Editing a minibinder against a ribbon-helix-helix protein

A tyrosine on one of the target's helices stands out at this site, with the binder's strands gathered against its ring. The target is a ribbon-helix-helix domain-containing protein from Alphaproteobacteria, possibly just one domain of it, and the binder has 89 residues. Every structure and binding verdict here comes from computation, and none is measured.

Target sequence: MTKLVNKVLFINNRRTSMRLCLTEWKLVDEICKNEHIARNDFIELIENSNSSGLGLTYYTRLFVMLYFYNKSPLGRIKTRRHGIGCQSFVSEIITEMSSSHAA

Starting binder: MELKETELEVDGIKFFISYVIFKDKKAIAFLLEYEYKGKENSFLAPYSKEKKELYMFDPDGIEDEELFKKIYKSAIKIAEKLLDEAENQ

This is the structural model for those sequences.
């Protein structure tokens, strides 16, 4: 069983917490570094884009998997614009996630 | 696309695998977590059905070439099994 690490976040004007394994936290931090986004702003974006009814931890883990897939040679998203704005790499991944959960 | 979990065991090493199968059923993103020689490790490895290759496959601490090859081939077998199952649902 993988060891989970709890971290406290301040998002959407509230305190919340999230548990991910150490590797997932390292990957979250790498995303934030690459995209020049504060961790709280990044997780807030994920929460605000989550129309699926899935938990925040689940949706964050899904994003992490898709982010690094799309950074790999197998990536399908062409945009490399940083940040959380319209048509950024991050926003394109969120769009892909949201469309896969729209029935 | 759902985040799912499975397990793989090779030569007594148990891998806990989180994975996402993409909508077209032609790719998987794997996160593999394991303990080996008292150390916990993990790595992310994308899989392409078209290329039949795992990418970024770097299991830290596993230096035995034969063991590495076993793990790599077993991970490919799991990937193909999962993609086949997804096609038949």
């Amino acid at each position: 069983m993988t060891k989970l690490v709890n971290k406290v976040l301040f998002i959407n004007n509230r305190r919340t917490s999230m548990r991910l394994c150490l590797t997932e936290w390292k990957l979250v931090d790498e995303i934030c570094k690459n995209e020049h986004i504060a961790r709280n702003d990044f997780i807030e974006l994920i929460e605000n884009s989550n129309s699926s009814g899935l938990g925040l931890t689940y949706y964050t883990r899904l994003f992490v998997m898709l982010y690094f897939y799309n950074k790999s040679p197998l990536g399908r998203i062409k945009t490399r614009r940083h940040g959380i704005g319209c048509q950024s790499f991050v926003s394109e991944i969120i769009t892909e996630m949201s469309s896969s959960h729209a029935a | 696309m759902e985040l799912k979990e499975t397990e793989l065991e090779v030569d007594g090493i148990k891998f806990f695998i989180s994975y996402v199968i993409f909508k077209d059923k032609k790719a998987i993103a794997f996160l593999l977590e394991y303990e080996y020689k008292g150390k916990e490790n993990s790595f992310l490895a994308p899989y392409s059905k078209e290329k039949k290759e795992l990418y970024m496959f770097d299991p830290d601490g596993i230096e035995d070439e034969e063991l590495f090859k076993k793990i790599y081939k077993s991970a490919i077998k799991i990937a193909e099994k999962l993609l086949d199952e997804a096609e038949n649902q």

That tyrosine is the target's Tyr69. Each mutant carries one edit to the binder and is compared with the parent sequence, meaning the best design up to that point.

What is the expected affinity change with tyrosine in place of Glu33, a third-strand residue that hydrogen-bonds to the target's Thr2? None to speak of, so the parent sequence stays. The ring leaves Thr2, lies against the target's Cys21 and Thr23, and hydrogen-bonds to its Glu24. The new contacts seem only to repay the old.

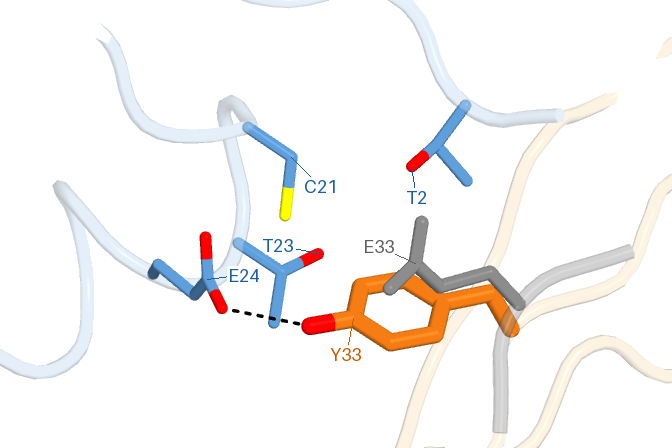
Tyrosine in place of Glu33, with the old side chain gray, the new one orange, and target residues Thr2, Cys21, Thr23 and Glu24 blue. Throughout, dashed lines are the polar contacts of just the one model drawn; a bond that most other predictions lack is treated as absent in the text.

Does tryptophan in place of Asp24, a loop residue salt-bridged to the target's Arg76, leave affinity intact? No, predicted affinity drops, and the edit is discarded. Tryptophan finds no lasting partner, and the binder's Leu44 loses the target's Phe68. An uncharged ring cannot replace the charge pair, which probably explains the loss.

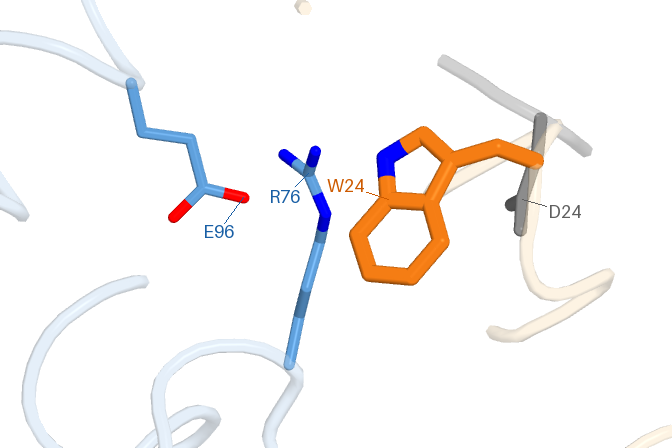
Tryptophan in place of Asp24, with the target's Arg76 and Glu96.

Could histidine in place of Glu33, the partner of the target's Thr2, give a tighter hold? Yes, the modelled hold is tighter, and His33 enters the parent sequence. Histidine stays against Thr2 and also reaches the target's Cys21. A compact polar side chain may fit this spot better than flexible glutamate or bulky tyrosine.

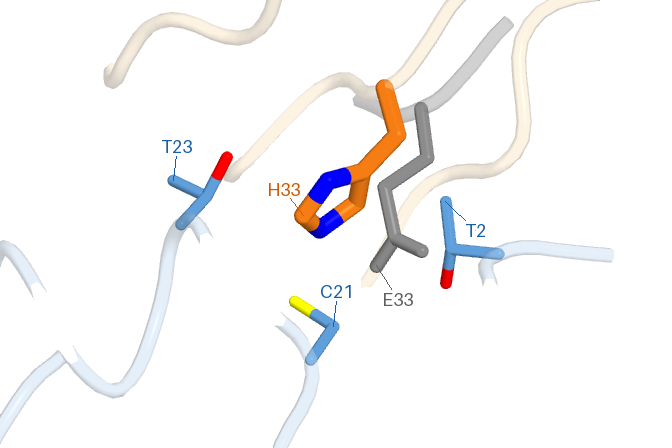
Histidine in place of Glu33, with the target's Thr2, Cys21 and Thr23.

Is threonine in place of Lys25, a loop residue with no regular partner on the target, a neutral change? No, it is predicted to be beneficial, and Thr25 is carried forward. Threonine only grazes the target's Tyr69, while the binder's Val20 loses the target's Leu62, so the contacts do not explain the gain.

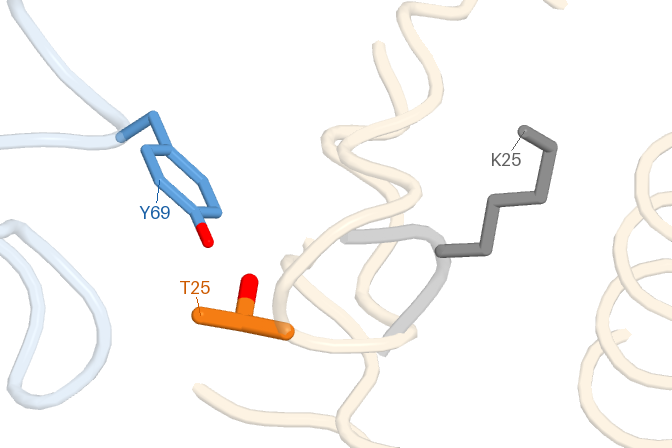
Threonine in place of Lys25 near the target's Tyr69, with the old binder laid onto the new pose.

A basic question: what does valine in place of Leu31, which rests on the target's Leu27 and Met65 from the third strand, do to affinity? It reduces the computed affinity, so leucine stays. Valine keeps Met65 but loses Leu27, and the hydrogen bond from the binder's Ser42 to the target's Thr23 disappears. Being a carbon shorter, valine probably cannot span this hydrophobic patch.

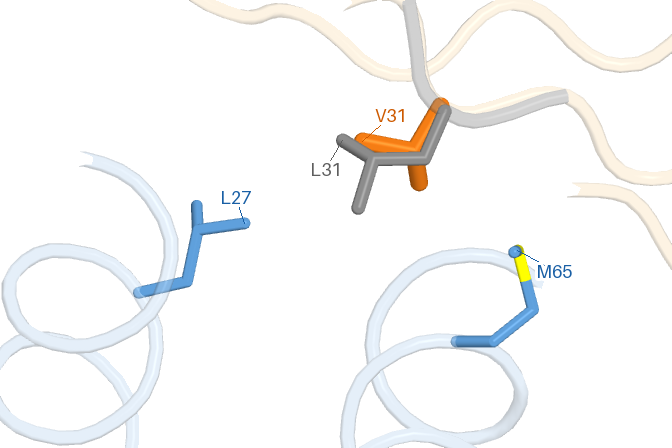
Valine in place of Leu31, with the target's Leu27 and Met65.

What is the predicted effect of glutamine in place of Glu2, a loop residue that brushes the target's Tyr58? Neutral, and the edit is not kept. Glutamine brushes Tyr58 just as lightly, suggesting that the charge here matters little.

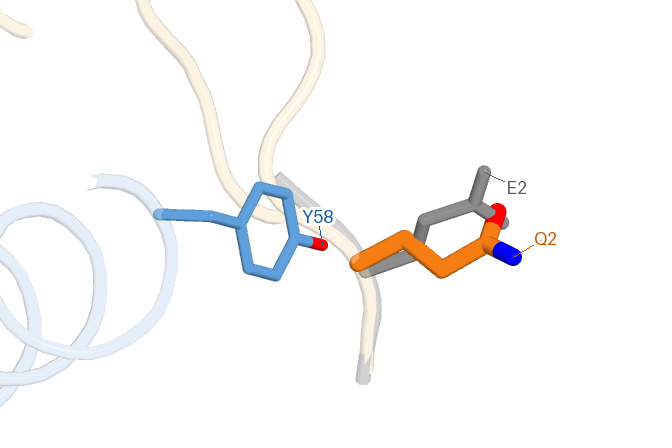
Glutamine in place of Glu2, with the target's Tyr58.

Leu3, in the same loop, lies against the target's Tyr58, Arg61 and Met65, and makes a backbone hydrogen bond to Tyr58. What affinity change is expected with histidine in place of Leu3? A decrease, so the parent sequence stands. Histidine keeps the backbone bond but trades Met65 for Leu62. The target's Arg61 also loses its salt bridge to the binder's Glu5 and its hydrogen bond to the binder's Ser18. A polar ring seems to suit this greasy spot poorly and to unsettle the arginine beside it.

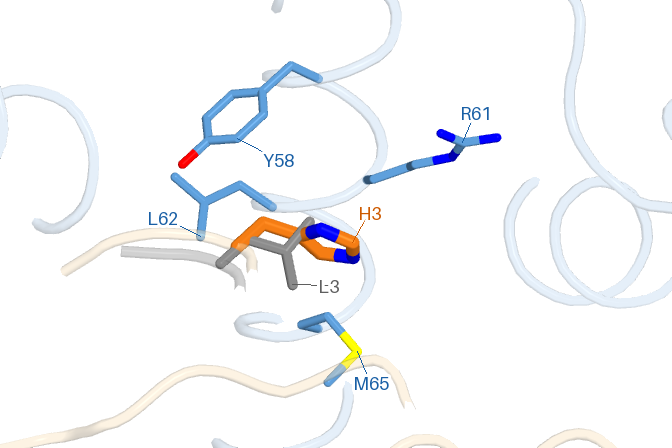
Histidine in place of Leu3, with the target's Tyr58, Arg61, Leu62 and Met65.

Does isoleucine in place of Leu3, amid the same target residues, leave affinity intact? Yes, predicted affinity is intact, and with no gain the leucine remains. Isoleucine preserves leucine's contacts and adds the target's Leu62. Hydrophobic character appears to count for more here than exact branching.

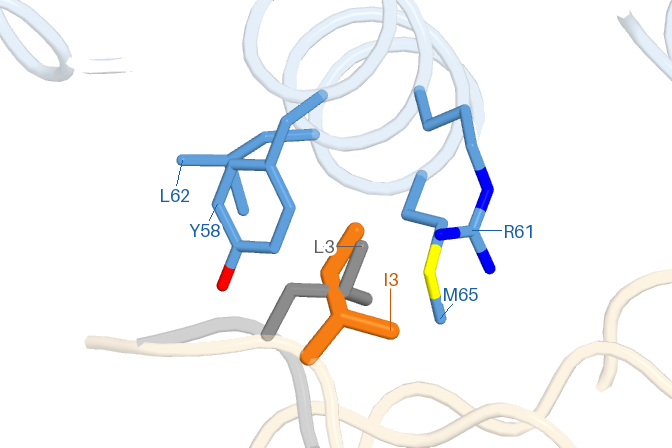
Isoleucine in place of Leu3, with the target's Tyr58, Arg61, Leu62 and Met65.

Could alanine in place of Val20, which meets the target's Met65 from the second strand, tighten the hold? No, the computed hold is looser, and valine stays. Alanine scarcely reaches Met65, and the binder's Leu31 loses that methionine too, although its Ala29 picks it up. Removing two methyl groups probably leaves a gap in the hydrophobic middle of the interface.

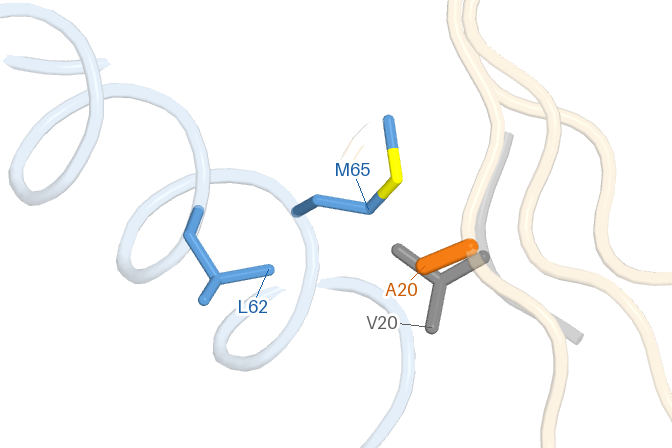
Alanine in place of Val20, with the target's Leu62 and Met65.

Is proline in place of Glu40, a fourth-strand residue in glancing contact with the target's Lys3, a neutral change? Yes, it is neutral in the prediction and is left behind. Proline skims the target's Thr23 instead. Proline often disrupts strands, but this peripheral position seems to tolerate it.

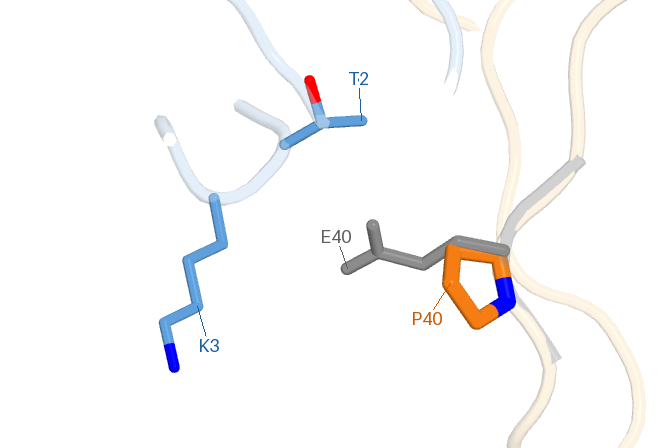
Proline in place of Glu40, with the target's Thr2 and Lys3.

What does threonine in place of Ser48, which leans on the target's Leu74 from the fourth strand, do to affinity? It leaves predicted affinity alone, so serine stays. Threonine retains both a hydroxyl and the Leu74 contact. Elsewhere the binder gains a contact with the target's Met65 and gives up others at Tyr69 and Thr23, shifts that may cancel.

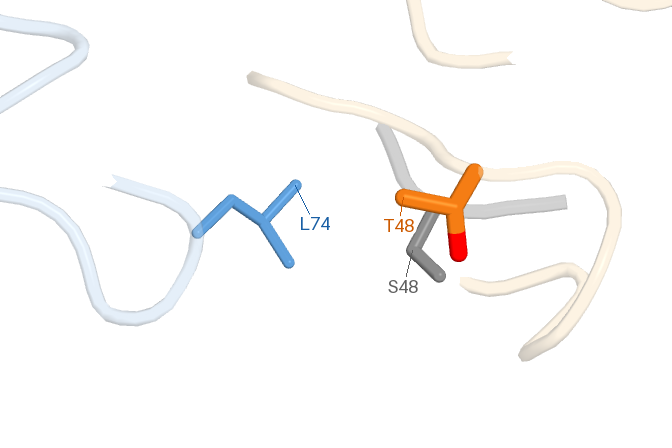
Threonine in place of Ser48, with the target's Leu74.

What is the modelled effect of serine in place of Phe16, a second-strand ring set against the target's Met1? Neutral, and the parent sequence is unchanged. Serine lets go of that methionine and only grazes the target's Thr2. Packing against the very end of the target chain is apparently worth little.

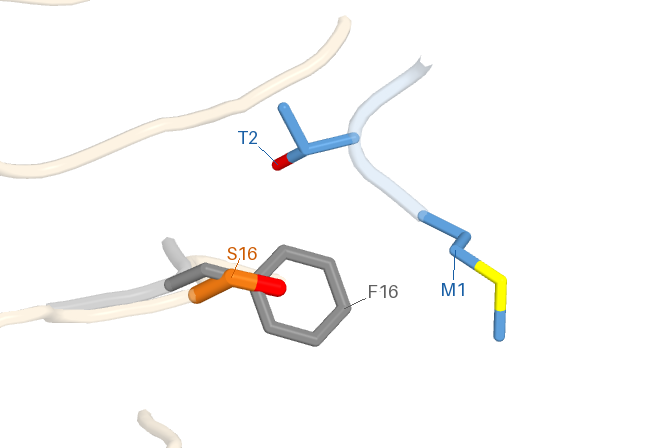
Serine in place of Phe16, with the target's Met1 and Thr2.

In the current parent sequence, His33 touches the target's Thr2 and hydrogen-bonds to its Thr23. What affinity change is expected with aspartate in place of His33? Essentially none, so histidine stays. Aspartate makes the same contacts. Since it shares the original glutamate's charge, compact size and polarity seem a better explanation than charge for the earlier gain here.

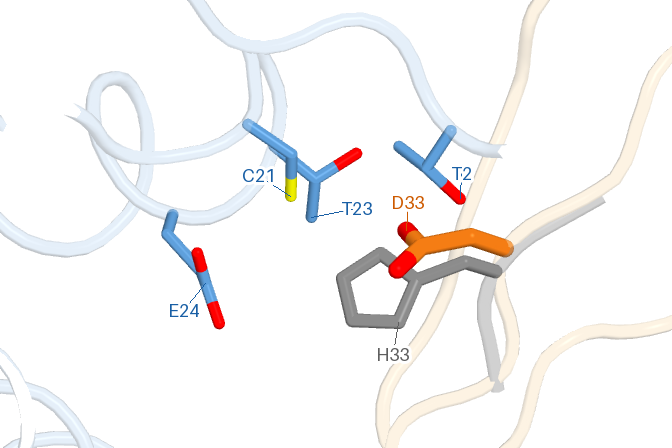
Aspartate in place of His33, with the target's Thr2, Cys21, Thr23 and Glu24.

Does glutamine in place of Glu40, at the fringe of the target's Lys3, leave affinity intact? Yes, computed affinity holds steady, and the edit is not adopted. Glutamine flits past the target's Met1, Thr2, Lys3 and Thr23 without settling. As with proline, losing the charge seems to cost nothing.

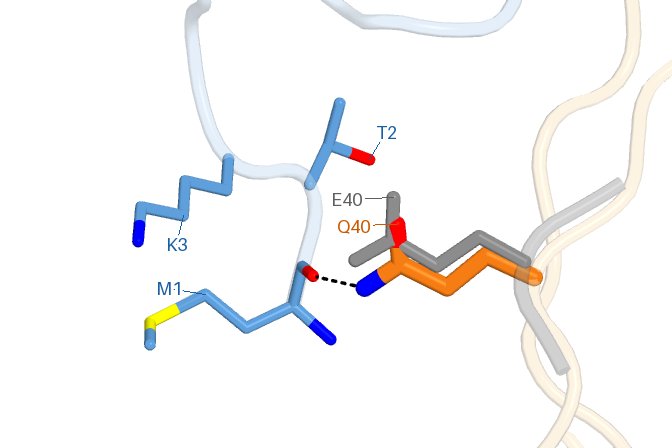
Glutamine in place of Glu40, with the target's Met1, Thr2 and Lys3.

Could tryptophan in place of Tyr55, a fifth-strand residue lying on the target's Pro73 and Leu74, give a tighter hold? No, the predicted hold is looser, and tyrosine stays. Tryptophan touches the same residues, so the contacts offer no explanation. Its larger ring may fit the target's loop less well, or the hydroxyl may be missed.

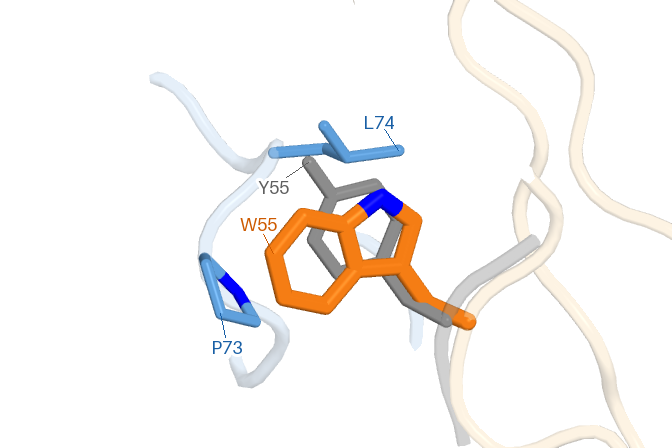
Tryptophan in place of Tyr55, with the target's Pro73 and Leu74.

Is valine in place of Pro46, which sits against the target's Tyr69 and Leu74 on the fourth strand, a neutral change? No, it is beneficial in the prediction, and Val46 joins the parent sequence. Valine keeps both partners and adds the target's Ser72. The binder's Thr25 now hydrogen-bonds to Tyr69 as its Ala27 and Ala29 leave that ring, while its Val20 regains the target's Leu62 and Ala29 meets Met65. Valine favors strands and restores the backbone NH that proline lacks, which may help the sheet settle onto the target.

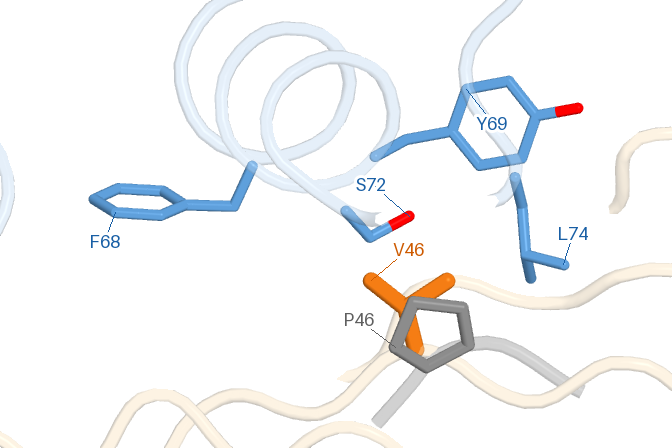
Valine in place of Pro46, with the target's Phe68, Tyr69, Ser72 and Leu74.

What does tryptophan in place of Asp60, a loop residue salt-bridged to the target's Lys26, do to affinity? It lowers the modelled affinity, so aspartate stays. Tryptophan makes no dependable contact, and the binder's nearby Tyr55 and Phe57 lose the target's Ser72 and Phe68, respectively. As at Asp24, the salt bridge probably helps hold an edge of the interface in place.

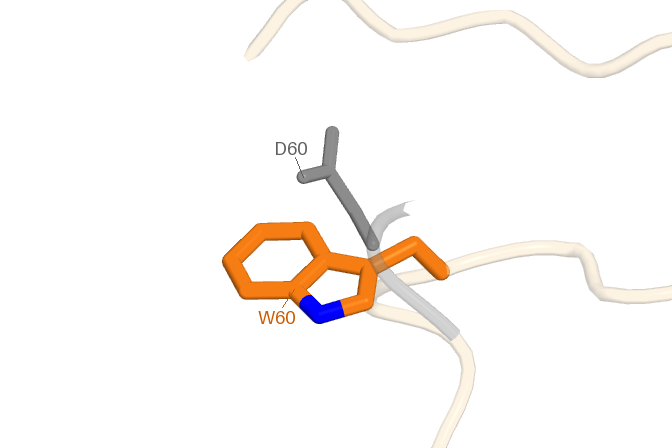
Tryptophan in place of Asp60, with the old binder laid onto the new pose and no target residue close enough to draw.

What is the predicted effect of valine in place of Ser48, the neighbor of the target's Leu74? Negative, so serine remains. Valine still touches Leu74, though the binder's Val20 loses the target's Leu62. The similarly shaped threonine was tolerated, which hints that a hydroxyl matters here, but that mutant came from a parent sequence without Val46.

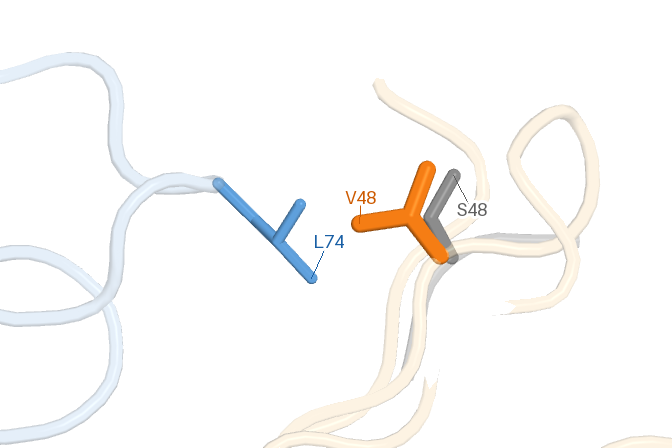
Valine in place of Ser48, with the target's Leu74.

The best design overall is the Val46 mutant, which also carries His33 and Thr25. It is predicted to bind far better than the starting design, and its modelled interface is a confident one.

Final binder: MELKETELEVDGIKFFISYVIFKDTKAIAFLLHYEYKGKENSFLAVYSKEKKELYMFDPDGIEDEELFKKIYKSAIKIAEKLLDEAENQ

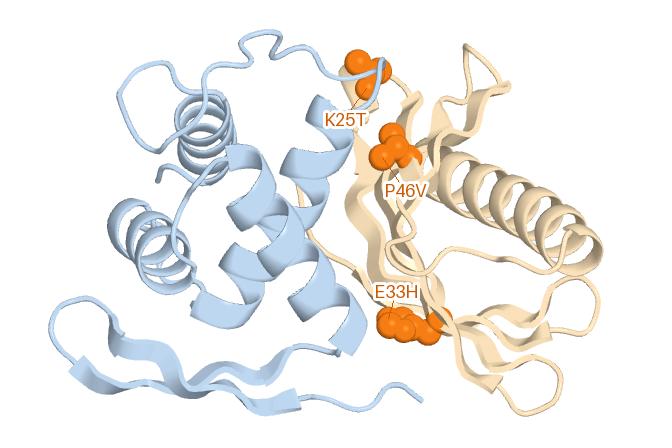
The whole final complex, with the target pale blue, the binder pale orange, and the side chains that differ from the start as orange spheres.

What, then, does this target want? The predictions favor hydrophobic cover for its helical face around Tyr58, Leu62 and Met65, supplied by leucine or isoleucine at binder position 3 and valine at 20, with leucine at 31 toward the neighboring helix. Around the target's Tyr69 and the loop that follows, they favor valine at binder position 46, threonine at 25, tyrosine at 55, and a small hydroxyl-bearing residue at 48. Near the target's Thr2, position 33 does best with a compact polar side chain such as histidine or aspartate.

The predictions also favor keeping the binder's Asp24 and Asp60 paired with the target's Arg76 and Lys26. The binder's Glu5 and Ser18 probably help by holding the target's Arg61, though neither is edited directly. Binder positions 2, 16 and 40 tolerate the substitutions tried. The things to avoid are shrinking the hydrophobic side chains at 20 and 31, putting a polar ring at 3 or valine at 48, and replacing Tyr55 or either salt-bridging aspartate with tryptophan.